Substitutions in a nanobody against an AbrB/MazE/SpoVT family protein

The target is an AbrB/MazE/SpoVT family DNA-binding domain-containing protein from Salipaludibacillus agaradhaerens.

Target sequence: MENAHHLTLINTHLTCTFSRHQTVRLPYELRKKLPFLQRESVSVIFGDNQHEIKIVRPGPESYHNEMSVNKNGTIRIPSEIKKFMSIKEGDVLSIFLFHNHEGLVLYRC

Starting nanobody, numbered sequentially along the chain: EVQLVESGGGLVQAGGSLRLSCVASGIKGNHRHRAWYRQPPGNERDWVATIEKHNTGLADSVKGRFTVSRDNAKNTLYLQMNSLEPEDTATYYCWDMSSVIWGQGTLVTVSS

In silico complex, binder last:
């Protein structure tokens, strides 16, 4: 946790990996116990800096960033976010949970 | 193999109060991240409240009316629900970071 905004996040101690298909696969443990991840889609938006991606419950302010969640928990990362973070295949992302359980932050160290 | 057992639900008139309990059994440990969800009839489960160490959070729809608390010695999570409204009618479930299994929940019905 490198700055104040992480003080409102819960460390899940889980990770995911950025694939060659520009996707991440969320761990089954999170998908099974977090209802917002059991929807057919989520919104994938910029984090607060170049080290973060936010995955949130779709809403009026984020519906244009809506991505399908495949059956195995795979979510495509928009190319603009990939470029902004300079993220590449094999990068490991730590998973943090919003205090209100309606979003995740994926953090690349 | 953490098992979560909710209780305290029932039928109550609008404006009334109920206190829900959730006992966690099985694996002992620090249950630092605990929460309540509710599932209204025919709808998805929605987040209601979180308790983490010394911090609590409540959904906007229940702020000022509900309070979340816990008794770690009894592995029990509580939800105090005051000024109940018909919209609060739902099956209430507790949630624990260390469990991937939902309990059966406890039904709260608020009549007008």

All structures here are computed, so every effect on binding is a prediction rather than a measurement.

1. Problem: What does N55T+W95E, spanning CDR2 and CDR3, do to the starting binder? Solution: Predicted binding is much weaker, and no reliable pose emerges. Binder N55 only grazes target H99, but W95 packs against target K33, L34 and H101 and hydrogen-bonds to the K33 backbone. Trading that large ring for a charge is the likelier cause, though the two substitutions are not separated.

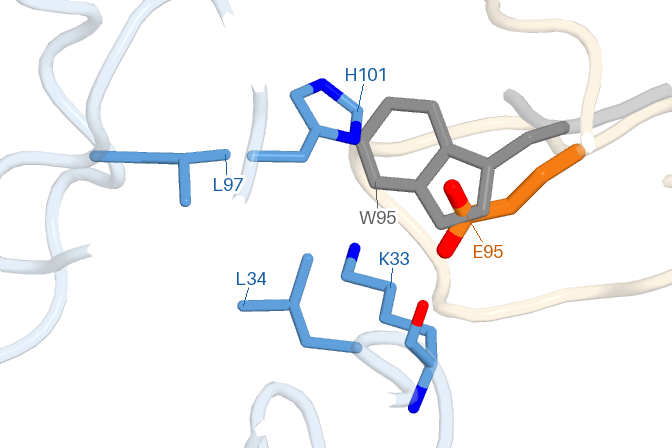
W95E overlaid on the parent's pose near target K33, L34, L97 and H101, with the old side chain gray, the new one orange and target residues blue. In every panel, a dashed line is a polar contact in that particular model; some don't hold up in repeat predictions, and the text doesn't count them.

2. Problem: How does H33T+V100N, in CDR1 and CDR3, compare with the parent? Solution: It is predicted to impair binding severely. In the parent, binder H33 rests on target I10 and V100 brushes target K32. The variant has no dependable pose, leaving it unclear which polar replacement is responsible.

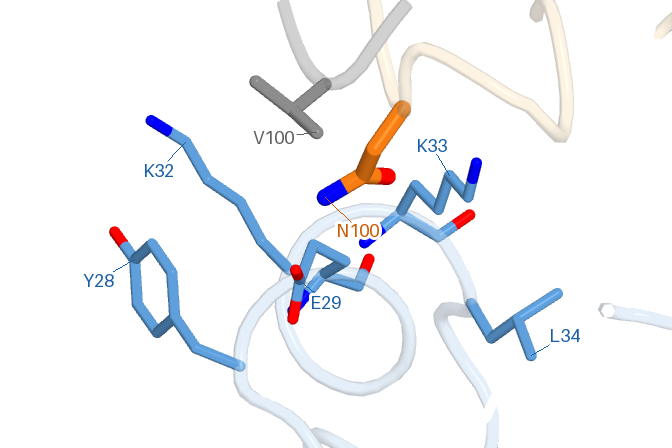
V100N overlaid on the parent's pose near target E29, K32 and K33.

3. Problem: What happens with aromatics at the same positions, H33W+V100Y? Solution: Predicted binding falls sharply. Both side chains grow, which could crowd target I10 and K32, but without a credible pose this remains a guess.

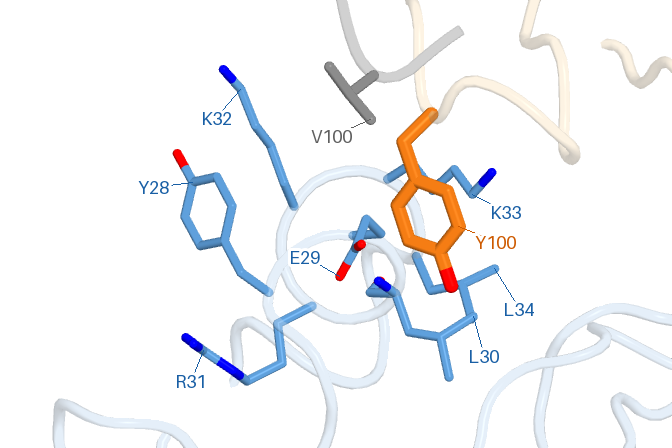
V100Y overlaid on the parent's pose near target Y28, K32 and K33.

4. Problem: How does H33I+G57D, in CDR1 and CDR2, fare? Solution: The variant is predicted to bind more weakly. Isoleucine might seem a natural partner for target I10, while aspartate adds charge where binder G57 skims target H99. No convincing pose is found, so either could be at fault.

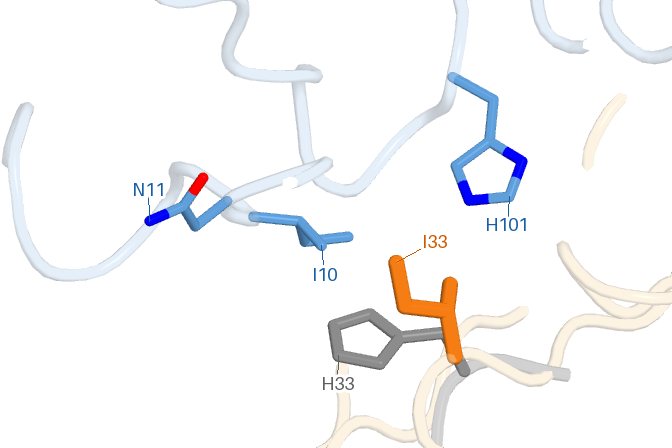
H33I with target I10, N11 and H101.

5. Problem: What does H33S do alone? Solution: It is predicted to improve binding, and this variant becomes the parent. Serine keeps the contact with target I10, and over in CDR3, binder S99 gains a backbone hydrogen bond to target K33. The smaller residue may let the binder settle more closely.

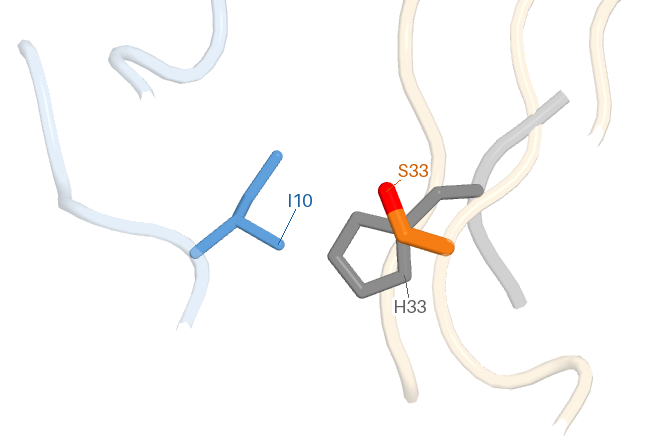
H33S beside target I10.

6. Problem: What about S33W at that same CDR1 site? Solution: Predicted binding is far weaker. Serine's contact with target I10 gives way to an unresolved pose. This single substitution suggests that there is too little room here for tryptophan.

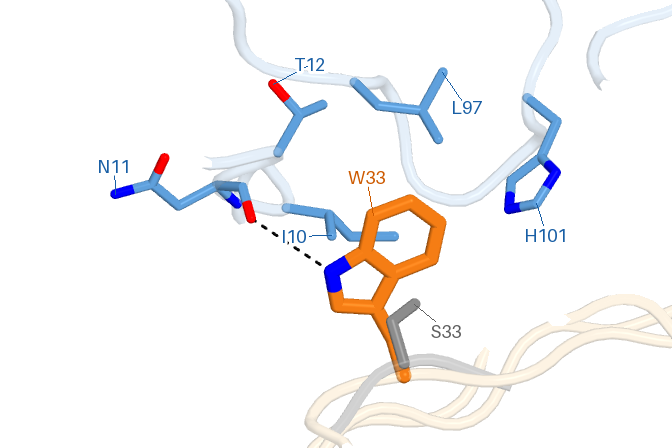
S33W with target I10, N11 and T12.

7. Problem: How does the CDR3 pair S98N+I101G affect the parent? Solution: Predicted binding is stronger, and both substitutions are carried forward. Binder N98 grazes target K33 just as serine did, while G101 gives up isoleucine's faint contact with target K32. The contacts do not explain the gain, although glycine might let the loop bend more comfortably.

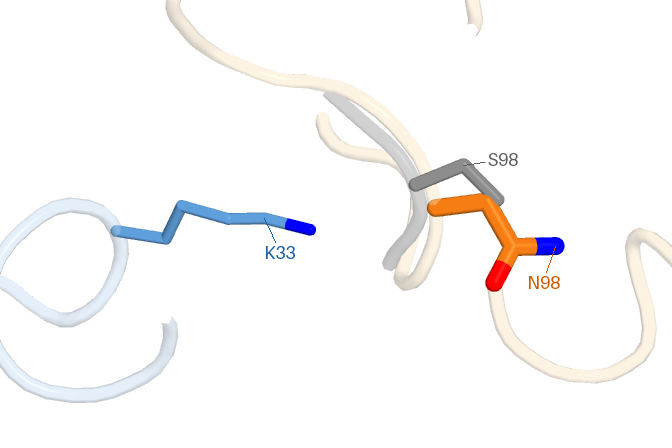
S98N beside target K33.

8. Problem: What follows from E52L+S99N, in CDR2 and CDR3? Solution: The pair is predicted to impair binding greatly. In the parent, binder E52 lies against target I10 and the S99 backbone bonds to target K33. The variant cannot be placed reliably, and the loss cannot be assigned to either site.

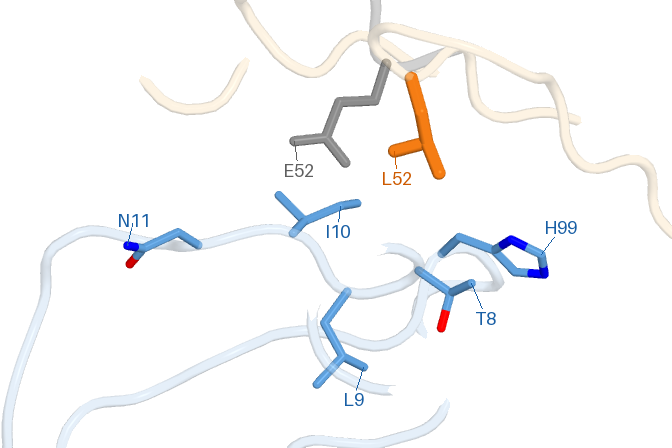
E52L with target L9, I10, N11 and H99.

9. Problem: How does T50N in CDR2 compare? Solution: Predicted binding drops steeply. Binder T50 both hydrogen-bonds to the backbone of target H99 and packs against that residue. Asparagine preserves the bond but loses the packing, suggesting that threonine's compact, branched shape matters alongside its hydroxyl.

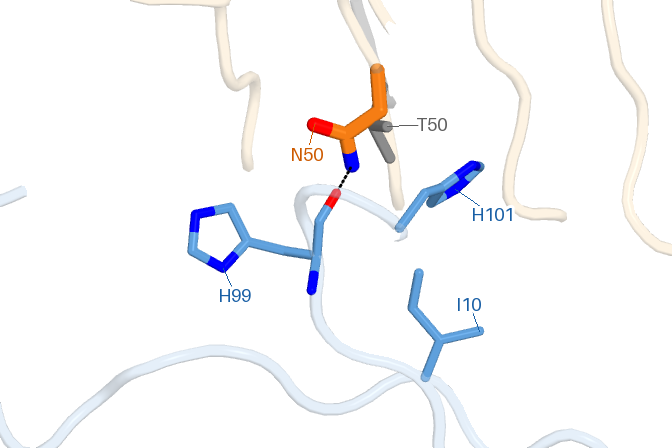
T50N with target I10, H99 and H101.

10. Problem: What do the modest enlargements G57A+V100I do? Solution: Predicted binding is essentially unchanged, so the parent stays. Alanine, like glycine, only skims target H99. Binder I100 makes a backbone hydrogen bond to target K32, where valine lightly touched K32 and K33, but the pair brings no net benefit.

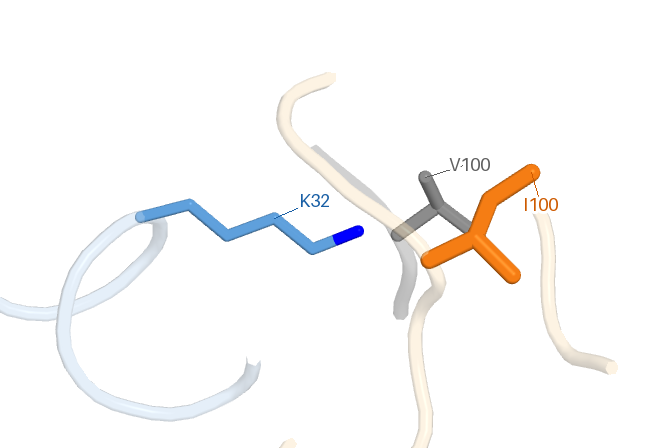
V100I beside target K32.

11. Problem: What is the effect of M97F in CDR3? Solution: It is predicted to impair binding. Phenylalanine still packs on target T12, but the backbone hydrogen bond from binder position 97 to target K33 disappears. The rigid ring may displace a backbone that flexible methionine leaves well aligned.

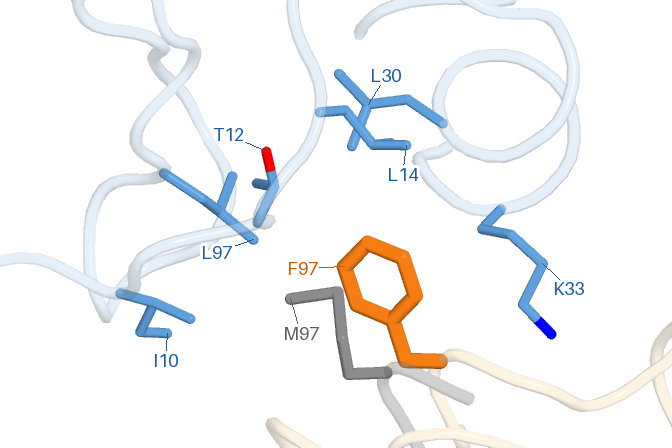
M97F with target I10, T12 and K33.

12. Problem: How does V100W, further along CDR3, fare? Solution: Predicted binding is weaker. Where valine hardly reached the target, tryptophan packs against its T12, L14, E29, L30, K33 and L34, and the pose shifts. Binder R32 gains a hydrogen bond to the target N11 backbone, and M97 meets target I10. However, binder W95 and D96 lose their hydrogen bonds to target K33, and W95 leaves target L34. The new contacts apparently fail to repay those losses.

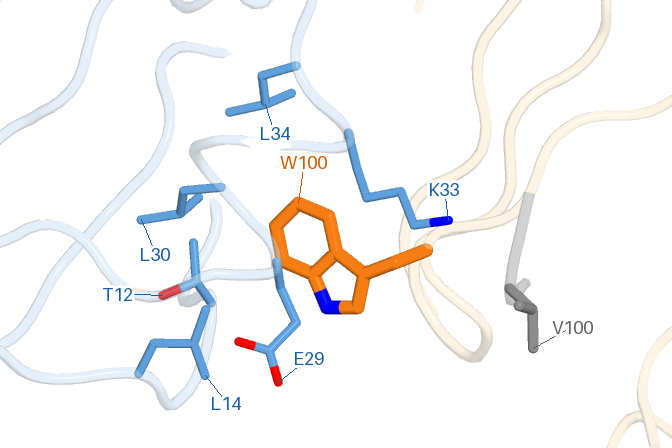
V100W, with the old binder overlaid on the new pose, near target T12, L14, L30, K33 and L34.

13. Problem: What does N55Y do in CDR2? Solution: This substitution is predicted to improve binding and joins the parent. Asparagine only brushed target L7 and H99, whereas tyrosine packs against H99. A broad aromatic ring plausibly makes a better partner for the histidine ring.

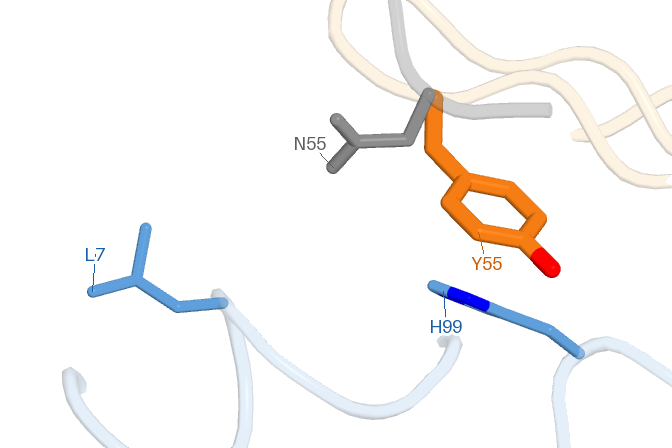
N55Y with target L7 and H99.

14. Problem: What happens when G101I restores the original CDR3 residue? Solution: Predicted binding weakens. Glycine sits at the fringe of target K32, and isoleucine makes no lasting target contact. This suggests that glycine contributed to the gain in variant 7, perhaps through loop shape, while the role of S98N remains unknown.

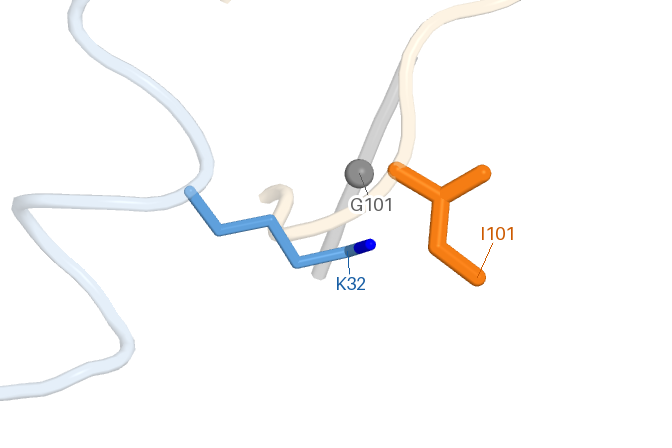
G101I near target K32.

15. Problem: How does S33L+W95F compare with the parent? Solution: Predicted binding is much weaker, with no trustworthy pose. Leucine adds bulk beside target I10. Phenylalanine lacks the ring NH available to binder W95 for bonding to the target K33 backbone, and offers less surface to target K33, L34, L97 and H101. Either change could account for the loss.

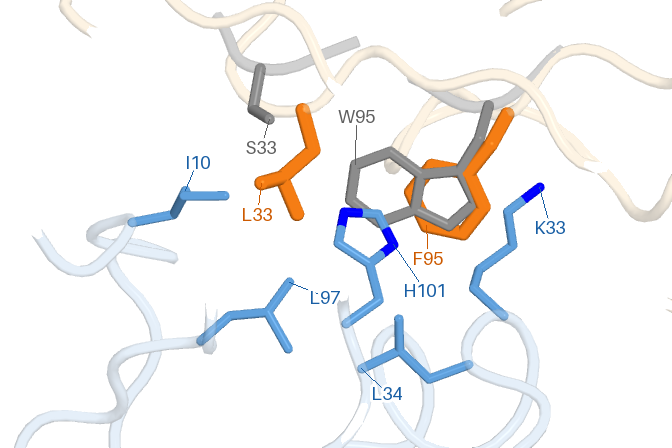
S33L+W95F with target I10, K33, L34, L97 and H101.

16. Problem: What does G57F do in CDR2? Solution: Predicted binding stays about level, and the parent is retained. Glycine had no stable target contact. Phenylalanine packs on target H99, but binder Y55 stops doing so, so one ring seems simply to replace the other.

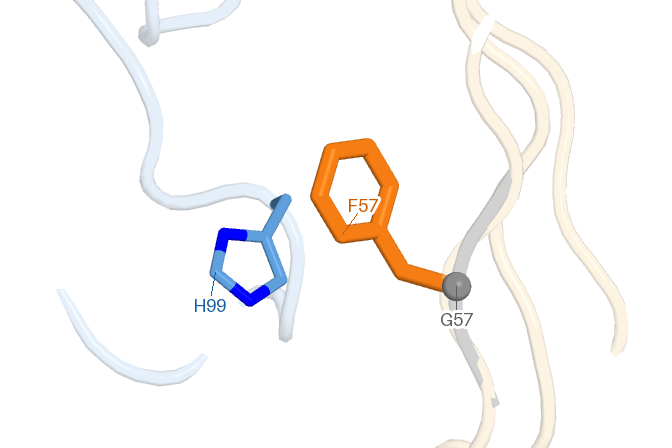
G57F beside target H99.

17. Problem: What is the result of the CDR2 pair E52Q+Y55K? Solution: It is predicted to impair binding substantially. Glutamine keeps glutamate's contact with target I10, while lysine exchanges tyrosine's packing on target H99 for a hydrogen bond to the target L7 backbone. Losing the ring is a plausible cause, but the altered charges may also matter.

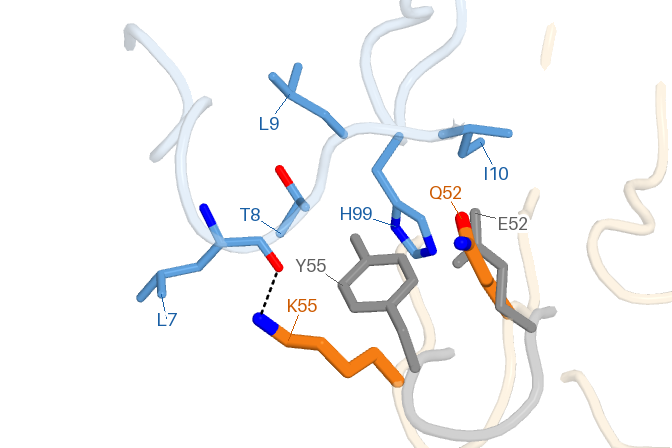
E52Q+Y55K with target L7, I10 and H99.

18. Problem: How does E52I+M97F fare? Solution: Predicted binding is far weaker, and the pose is uncertain. The parent uses binder E52 against target I10, and M97 against target T12 and K33. M97F alone cost less in an earlier parent, so the branched isoleucine may add a penalty of its own.

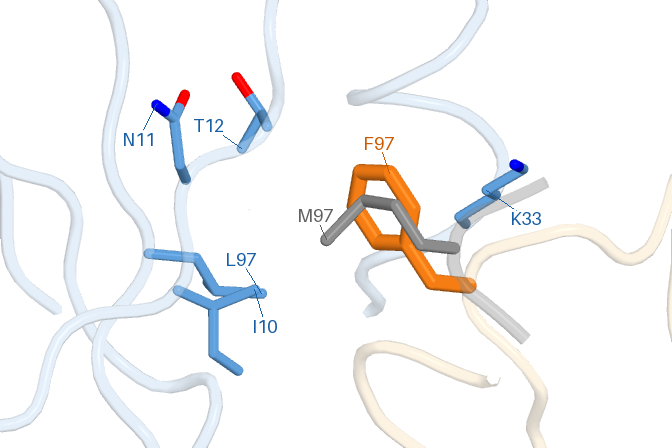
M97F with target I10, N11, T12 and K33.

19. Problem: What does E52Y do alone? Solution: Predicted binding hardly changes, and the parent stays. Tyrosine maintains the packing on target I10 and adds a hydrogen bond to the target N11 backbone. The negative charge thus appears dispensable, yet the extra bond yields no clear advantage.

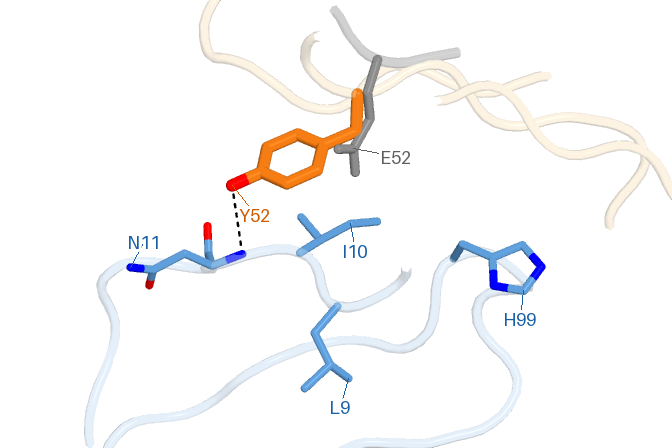
E52Y with target L9, I10, N11 and H99.

The best design is variant 13, carrying H33S+N55Y+S98N+I101G. Its predicted binding is much stronger than that of the starting nanobody, with moderate confidence in the modeled interface.

Final sequence: EVQLVESGGGLVQAGGSLRLSCVASGIKGNHRSRAWYRQPPGNERDWVATIEKHYTGLADSVKGRFTVSRDNAKNTLYLQMNSLEPEDTATYYCWDMNSVGWGQGTLVTVSS

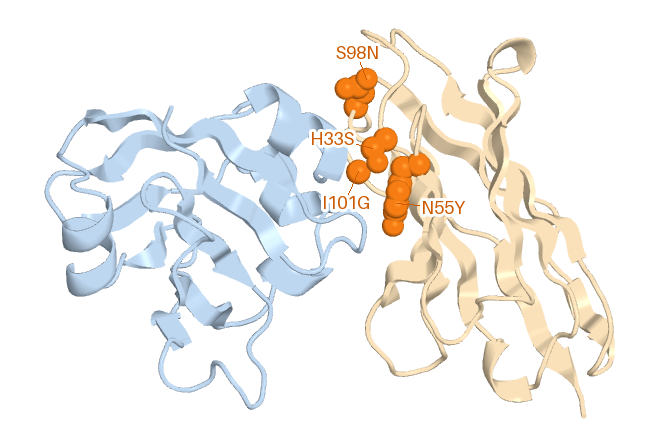
The final complex, with the target pale blue, the binder pale orange and side chains that differ from the start as orange spheres.

So what does this target want? The predictions favor a CDR3 that holds closely to target K32 and K33. Binder W95 packs against target K33, L34, L97 and H101 and bonds to the K33 backbone, while the backbones of binder D96, M97, S99 and V100 add hydrogen bonds to K33 or K32. Keep tryptophan at 95, flexible methionine at 97, valine or isoleucine at 100 and glycine at 101.

Beside target I10, the predictions favor serine at binder position 33, with glutamate or tyrosine at 52. At target H99, they favor threonine at binder position 50 and an aromatic ring from Y55, with no benefit from another at 57. The framework also contributes, though it was never varied: binder Y37, R45, W47 and W102 together cover target P35 and H99 through H101, and binder E44 forms a salt bridge with target R39.

The clearest things to avoid are tryptophan at binder positions 33 and 100, asparagine at 50, phenylalanine at 97 and a return to isoleucine at 101. Replacements for W95 also fare poorly, though only tested in pairs. In these models, extra contacts are of little use when they displace the ones already holding the binder in place.